Biochemist: Which surface does the minibinder cover on this NB-ARC domain-containing protein from Solanoideae?

Structural biologist: A stretch near the N-terminus, where binder strands pair with exposed target backbone on either side of a hydrophobic patch. Every structure and binding outcome here is computed rather than measured.

Biochemist: The target sequence is MGEEDTFLNLKYLNLDEVTLAKWEFGDESFPVLEKLGLWGCRKLEEIPPSFGDICSLKIIKLVESPQLEDSAKNIKQYVEDLGGDQLLVLGPTNIPLFK

The starting binder is PAMRMYVDKGKELTIKIKLTEDGLNITIKQGGDGFVLELKSVDDKYVYIKVNNKKVKIDLSKLEKNVEHTYRFRKIQ

Predicted starting complex, target first:
């Protein structure tokens, strides 16, 4: 019963200066998501850790969102600890923020 | 919905959608006072956008590929 709400073909999601108060999605919302961009999202205190469960995710790009850097680092470590592919956390010039 | 966002401050919410050979790209940009944004995709054919009480249904088969389509939502008070 009931179909799962998913973005079956969403590969790139970018939030540009969005002042998020709350961000809700399910574990299956983004089955093919490859890149998440967060530009100027200064009120968001963490990237939802469930992004680390998205097997297709390859890149988190952060621009002018310094409060999210630790969260992105933790997600990167989580993915790598589970033996997944490398997740790159990129800064504004596409230079990796962490190794 | 696949995703719901509560956006605290904004007068205008802009959603840009581009269908490419590789898949769907969505950019959400805020330029004013807050919105409640809900998004979902159905059967790879439709994207539903709900901003507060306004609903838009986008038929992906009618989008021109590699063209960025812009949808603007304004909070009217």

What holds them together?

Structural biologist: The binder's first strand runs along target Ala21 to Glu24, and its third along Tyr12 to Asp16. Binder Met3, Met5, Ile26 and Ile28 cover a patch including target Leu13, Leu15 and Trp23, while binder Leu39, Ser41 and Val47 meet target Phe7. This is our initial working design, against which variants are compared until one betters it.

Biochemist: What consequence does N25Q/I28Y have for binding?

Structural biologist: Predicted binding weakens. Binder Gln25 touches target Tyr12, as asparagine did. Tyr28 keeps the strand's backbone hydrogen bonds but trades target Val18 for Leu13, which binder Ile26 loses. The larger ring may crowd its neighbour, though neither swap is isolated.

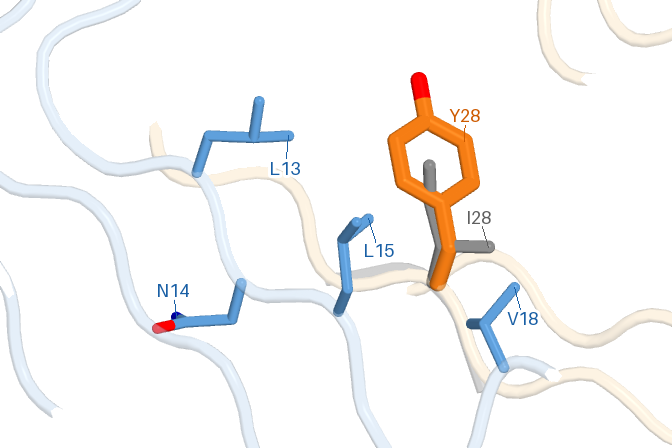
I28Y beside target Leu13, Asn14, Leu15 and Val18, with the old side chain gray, the new one orange and target residues blue. In every panel, a dashed line is a polar contact in that particular model; the text follows the consensus of the predictions, so the two can differ.

Biochemist: I'm tempted to drop I28Y/S41Q. Would I miss a better binder?

Structural biologist: No, predicted binding declines sharply. Binder Ile28 lay against target Leu15 and Val18, and Ser41 against Phe7. This variant cannot be placed reliably, so there are no new contacts to interpret.

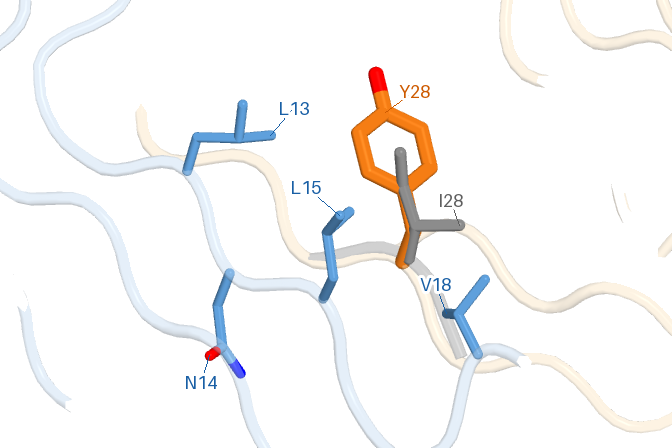
I28Y with target Leu13, Asn14, Leu15 and Val18.

Biochemist: How does A2L/I28V look?

Structural biologist: Poor; modelled binding deteriorates. Binder Val28 preserves isoleucine's contacts, but Leu2 loses alanine's contact with target Thr6 and its backbone hydrogen bond to Ser29. Binder Arg4's salt bridge to target Glu24 also goes. Leucine may be too bulky here.

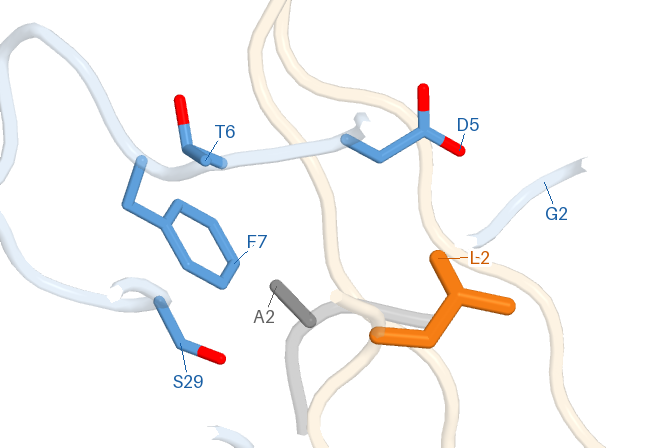
A2L with target Gly2, Asp5, Thr6, Phe7 and Ser29.

Biochemist: What does P1V/N25Q/I28Q do?

Structural biologist: Predicted binding becomes much weaker, and the binder's placement is uncertain. Its Pro1 only grazed target Asp5, and Asn25 touched Tyr12. I suspect polar glutamine suits target Leu15 and Val18 less well than Ile28 did, but the swaps are inseparable.

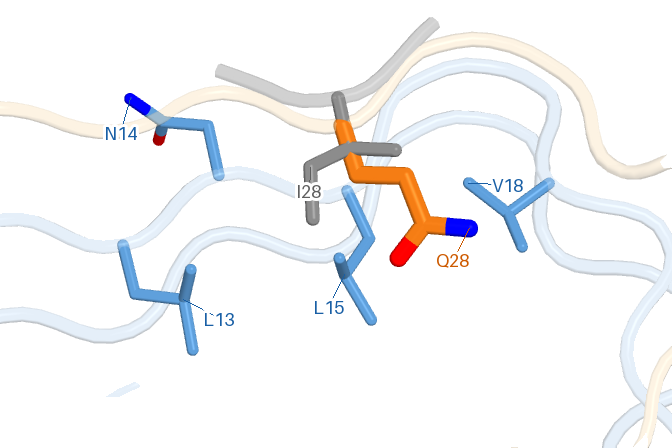
I28Q with target Leu13, Asn14, Leu15 and Val18.

Biochemist: Would dropping A2L/V7S/I28H cost me a better binder?

Structural biologist: No, computed binding falls steeply, with no dependable docking to inspect. Binder Val7 and Ile28 both covered target Val18, so these more polar replacements plausibly weaken a hydrophobic contact. Leu2 could contribute too.

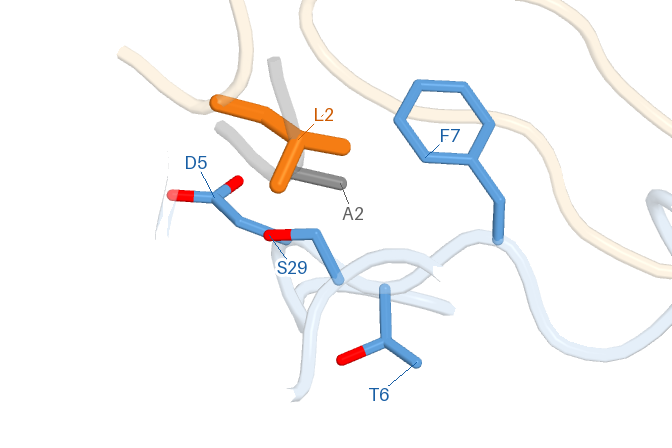
A2L with target Asp5, Thr6, Phe7 and Ser29.

Biochemist: How does M5I/Q30D look?

Structural biologist: Unremarkable; predicted binding is about unchanged. Binder Ile5 retains methionine's contacts with target Leu20 and Trp23 but misses Leu15. Asp30 keeps the backbone bond to target Asp16, losing glutamine's contacts with Val18 and Thr19. A new salt bridge from binder Lys40 to target Glu4 may compensate. We retain the starting design.

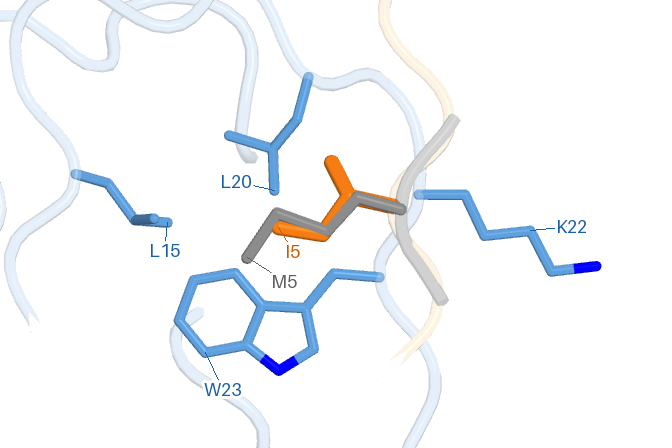
M5I with target Leu15, Leu20, Lys22 and Trp23.

Biochemist: What consequence does N25L/Q30G have?

Structural biologist: Predicted binding strengthens. Binder Leu25 replaces asparagine against target Tyr12, perhaps suiting the aromatic ring better. Gly30 gives up glutamine's contacts with target Val18 and Thr19 yet still pairs with Asp16's backbone, so that side chain seems dispensable. Binder Asp22 also gains contact with target Tyr12. Both swaps enter the working design.

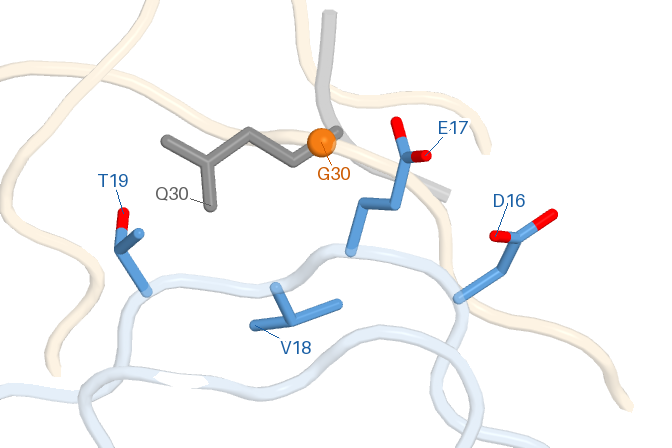
Q30G with target Asp16, Glu17, Val18 and Thr19.

Biochemist: Would I miss anything by dropping D8I/L24G/K40I?

Structural biologist: No, predicted binding declines greatly. Binder Leu24 lay against target Phe7, Asn9 and Leu10; glycine loses all that, plus the backbone bond to Lys11. That stripped hydrophobic contact is the likeliest cause. Binder Ile8 keeps its backbone bond to target Thr19, and position 40 had little contact to lose.

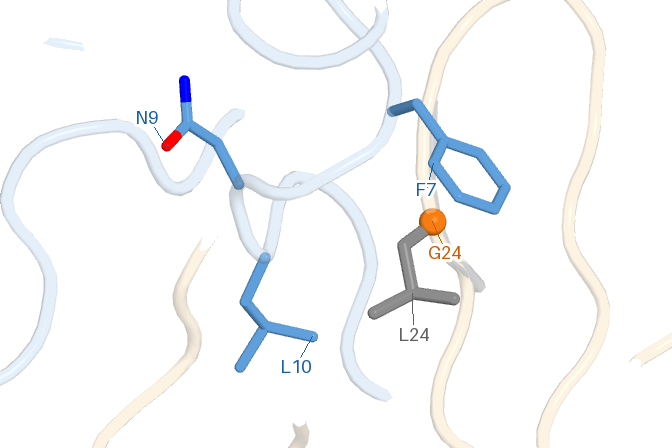
L24G with target Phe7, Asn9 and Leu10.

Biochemist: How does D8K/T20L/S41Q look?

Structural biologist: Promising; modelled binding improves. Binder Lys8 adds side-chain contact with target Thr19, and Leu20 settles against Tyr12, which threonine only brushed. Gln41 extends beyond serine's reach, lying along target Phe7, Leu8 and Asn9 and hydrogen bonding to the latter two. Any of these could help, and all carry forward. Since S41Q also accompanied I28Y earlier, that collapse may owe more to the tyrosine.

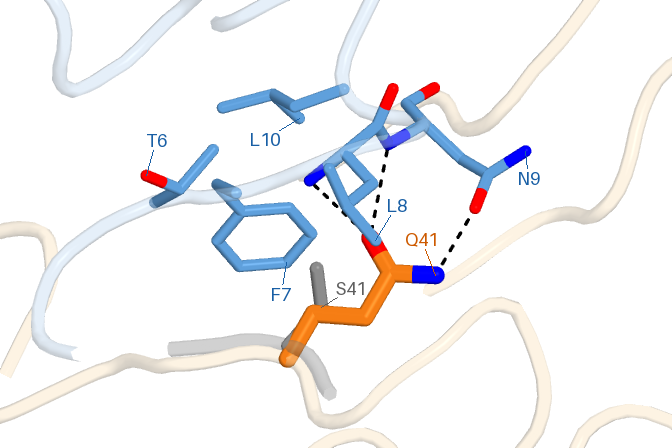
S41Q with target Thr6, Phe7, Leu8, Asn9 and Leu10.

Biochemist: What does L20N/D44Y do to binding?

Structural biologist: It stays about the same in the prediction. Binder Asn20 lets go of target Tyr12, while Tyr44 rests on Leu8 and Asn9, which aspartate scarcely reached. Loss and gain may cancel, or neither may matter much. Neither swap is kept.

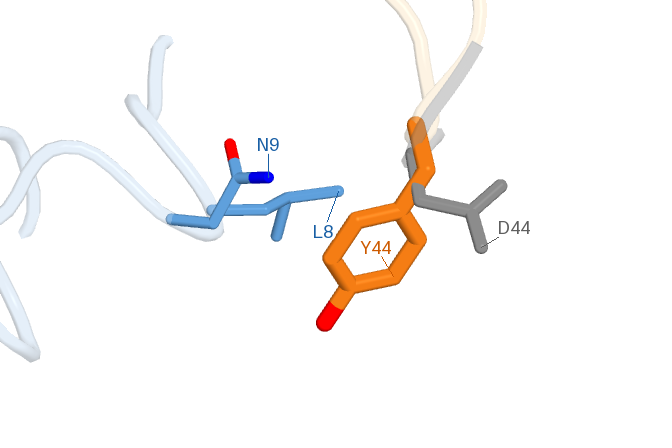
D44Y with target Leu8 and Asn9.

Biochemist: I'm tempted to drop L25Q/V67K. Would I miss a better binder?

Structural biologist: Yes, keep it; it is predicted to bind better. Binder Gln25 touches target Tyr12 as leucine did, so a purely hydrophobic side chain is evidently unnecessary. Binder Thr27 regains a hydrogen bond to target Asn14, and Gln41 pairs with the backbone of Thr6 and Leu8. Binder position 67 has no lasting target contact either way, so the cause is unclear. Both swaps join the working design.

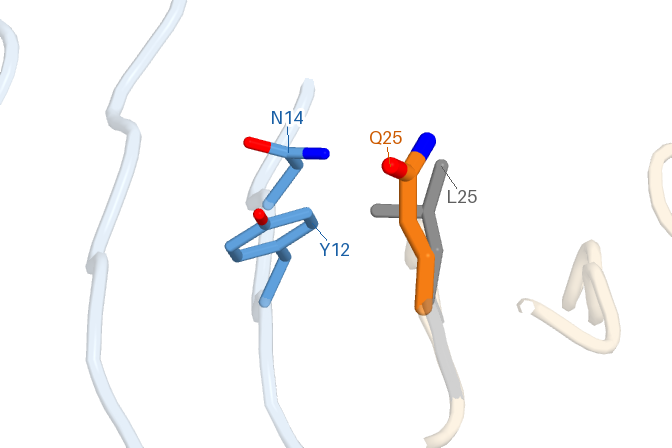
L25Q with target Tyr12 and Asn14.

Biochemist: How does P1H/R4Y/G30R look?

Structural biologist: Very poor; predicted binding deteriorates sharply. Binder Tyr4 keeps the backbone pairing with target Glu24 but cannot replace arginine's salt bridge. Arg30 gains a bridge to target Glu17, and His1 remains peripheral. Perhaps the lost charge pair matters more than the new one, or the loop prefers glycine.

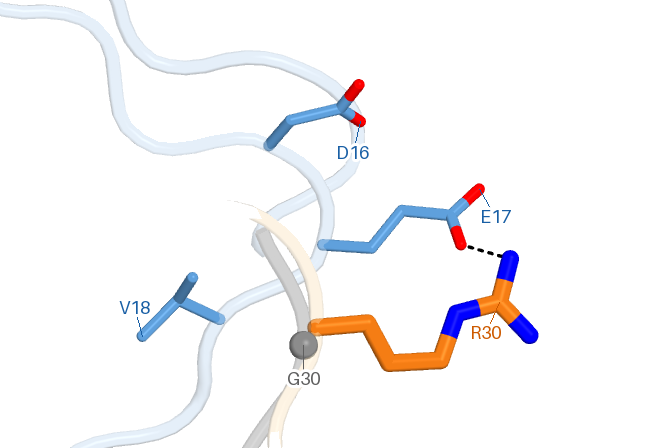
G30R with target Asp16, Glu17 and Val18.

Biochemist: What consequence does K40F/Q41E have?

Structural biologist: Computed binding weakens. Binder Phe40, like lysine, hardly reaches the target. Glu41 still lies along target Phe7 to Asn9 and forms hydrogen bonds, but glutamine's backbone pairing with Thr6 and Leu8 goes. Both swaps make the binder more negative near target Glu4 and Asp5, which may be unfavorable.

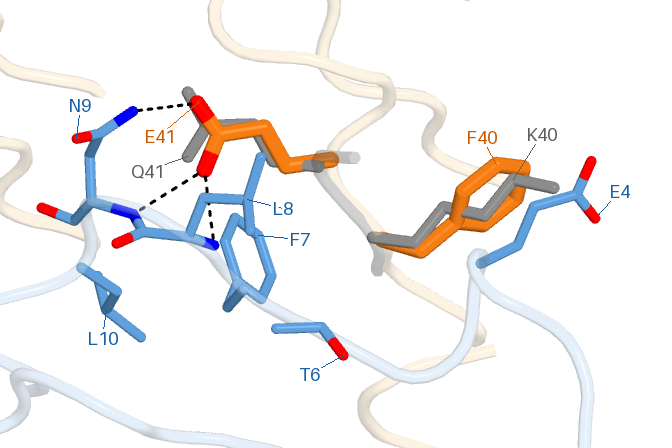
Q41E/K40F with target Glu4, Thr6, Phe7, Leu8, Asn9 and Leu10.

Biochemist: Would dropping M5F/Y6L mean missing a better binder?

Structural biologist: No, predicted binding falls a long way. Binder Met5 nestled among target Leu15, Leu20 and Trp23, and Tyr6 lay across Lys22 and Glu24. Neither replacement holds a contact, and binder Arg4 loses its backbone pairing with target Glu24. The first strand seems to peel away, perhaps because a rigid ring fits poorly where methionine did.

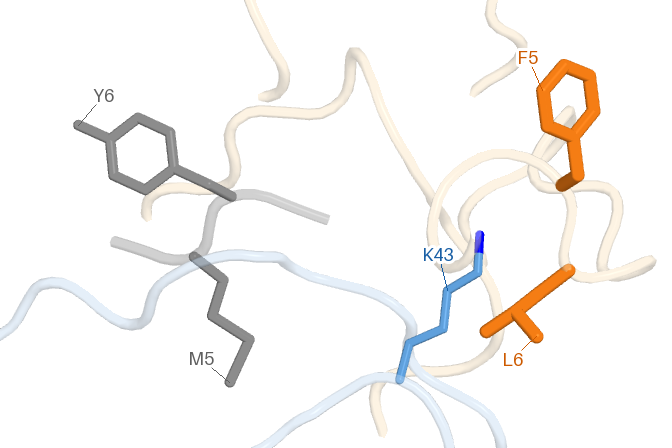
Y6L/M5F with target Lys43, the old binder overlaid on the new pose.

Biochemist: How does R4K/Q25N/Q41S look?

Structural biologist: Poor; modelled binding deteriorates, and the binder shifts. Its Lys4 pairs with target Ala21 and Lys22 instead of Glu24, suggesting the strand has slipped despite the conserved charge. Ser41 touches target Asp5 in place of glutamine's hold on Thr6 to Asn9. Binder Asn25 keeps target Tyr12 and adds a hydrogen bond to Asn14, apparently too little to compensate.

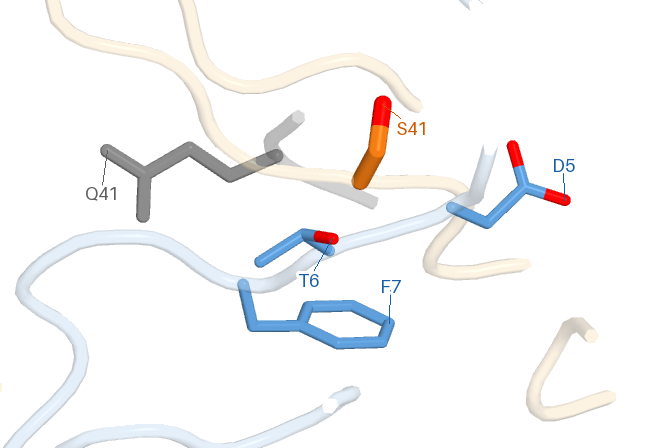
Q41S with target Asp5, Thr6 and Phe7, the old binder overlaid on the new pose.

Biochemist: What does M5E/K29Q/D43F do?

Structural biologist: Predicted binding becomes much weaker, again with a shifted pose. Binder Glu5 abandons target Leu15, Leu20 and Trp23, plausibly because burying a charge there is costly. Binder Gln29 stays against target Asp16, adding a hydrogen bond, and Phe43 reaches Glu3, whereas aspartate grazed Leu8.

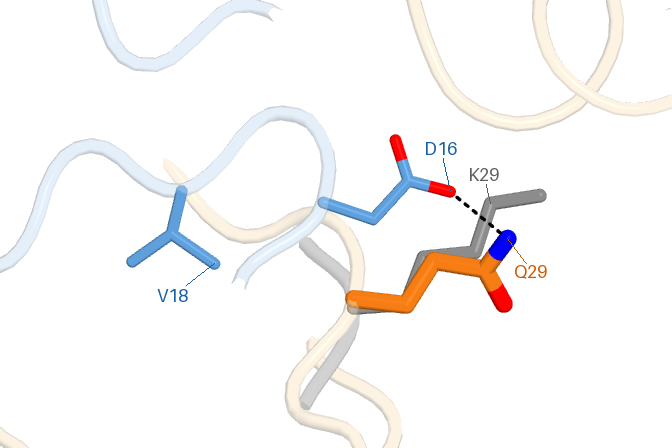
K29Q with target Asp16 and Val18.

Biochemist: If I drop K8Y/Q25M, do I miss a better binder?

Structural biologist: No, predicted binding declines. Binder Tyr8 touches target Thr19, Leu20 and Ala21 just as lysine did, and Met25 still meets Tyr12. Binder Leu24 trades target Phe7 for Leu10, but the contacts offer no clear explanation.

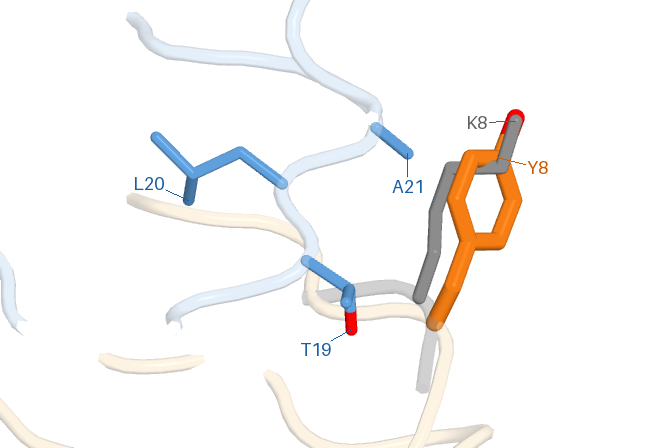
K8Y with target Thr19, Leu20 and Ala21.

Biochemist: Which design is best overall?

Structural biologist: The one carrying D8K/T20L/N25Q/Q30G/S41Q/V67K. It is predicted to bind far better than the start, with a confidently modelled interface.

Its sequence is PAMRMYVKKGKELTIKIKLLEDGLQITIKGGGDGFVLELKQVDDKYVYIKVNNKKVKIDLSKLEKNKEHTYRFRKIQ

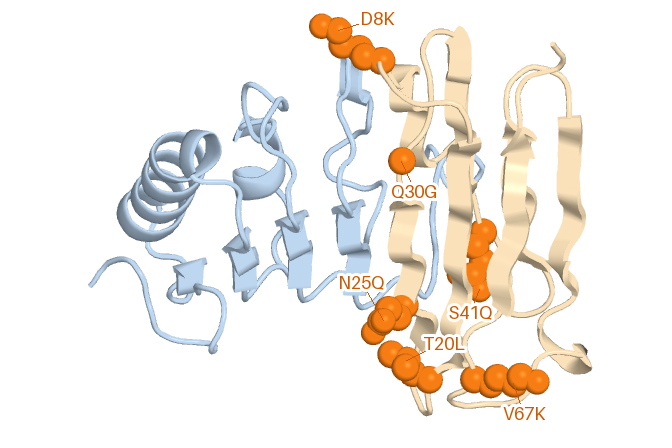
The final complex, with the target pale blue, the binder pale orange and side chains that differ from the start as orange spheres.

Biochemist: So what does this target want from a binder?

Structural biologist: The predictions favor backbone pairing along both target strands, with hydrophobic side chains between them. That means binder Met3 against target Leu13 and Phe30, Met5 against Leu15, Leu20 and Trp23, and Ile28 against Leu15. Binder Leu24, Ile26, Leu39 and Val47 surround target Phe7. Isoleucine appears tolerable at binder position 5.

Around that core, they favor a small Ala2 on the binder, Arg4 bridging to target Glu24, Tyr6 across target Lys22, and a neutral Gln41 bonding to the target's Thr6 to Asn9 loop. Binder Lys8, Gln25 and Gly30 belong to the favored combination, while Leu20 seems less essential.

They disfavor charge or an aromatic ring at binder position 5, glycine at 24, acid at 41, and replacing Ala2, Arg4 or Ile28. Because swaps always came in groups, each preference for an individual residue remains an inference.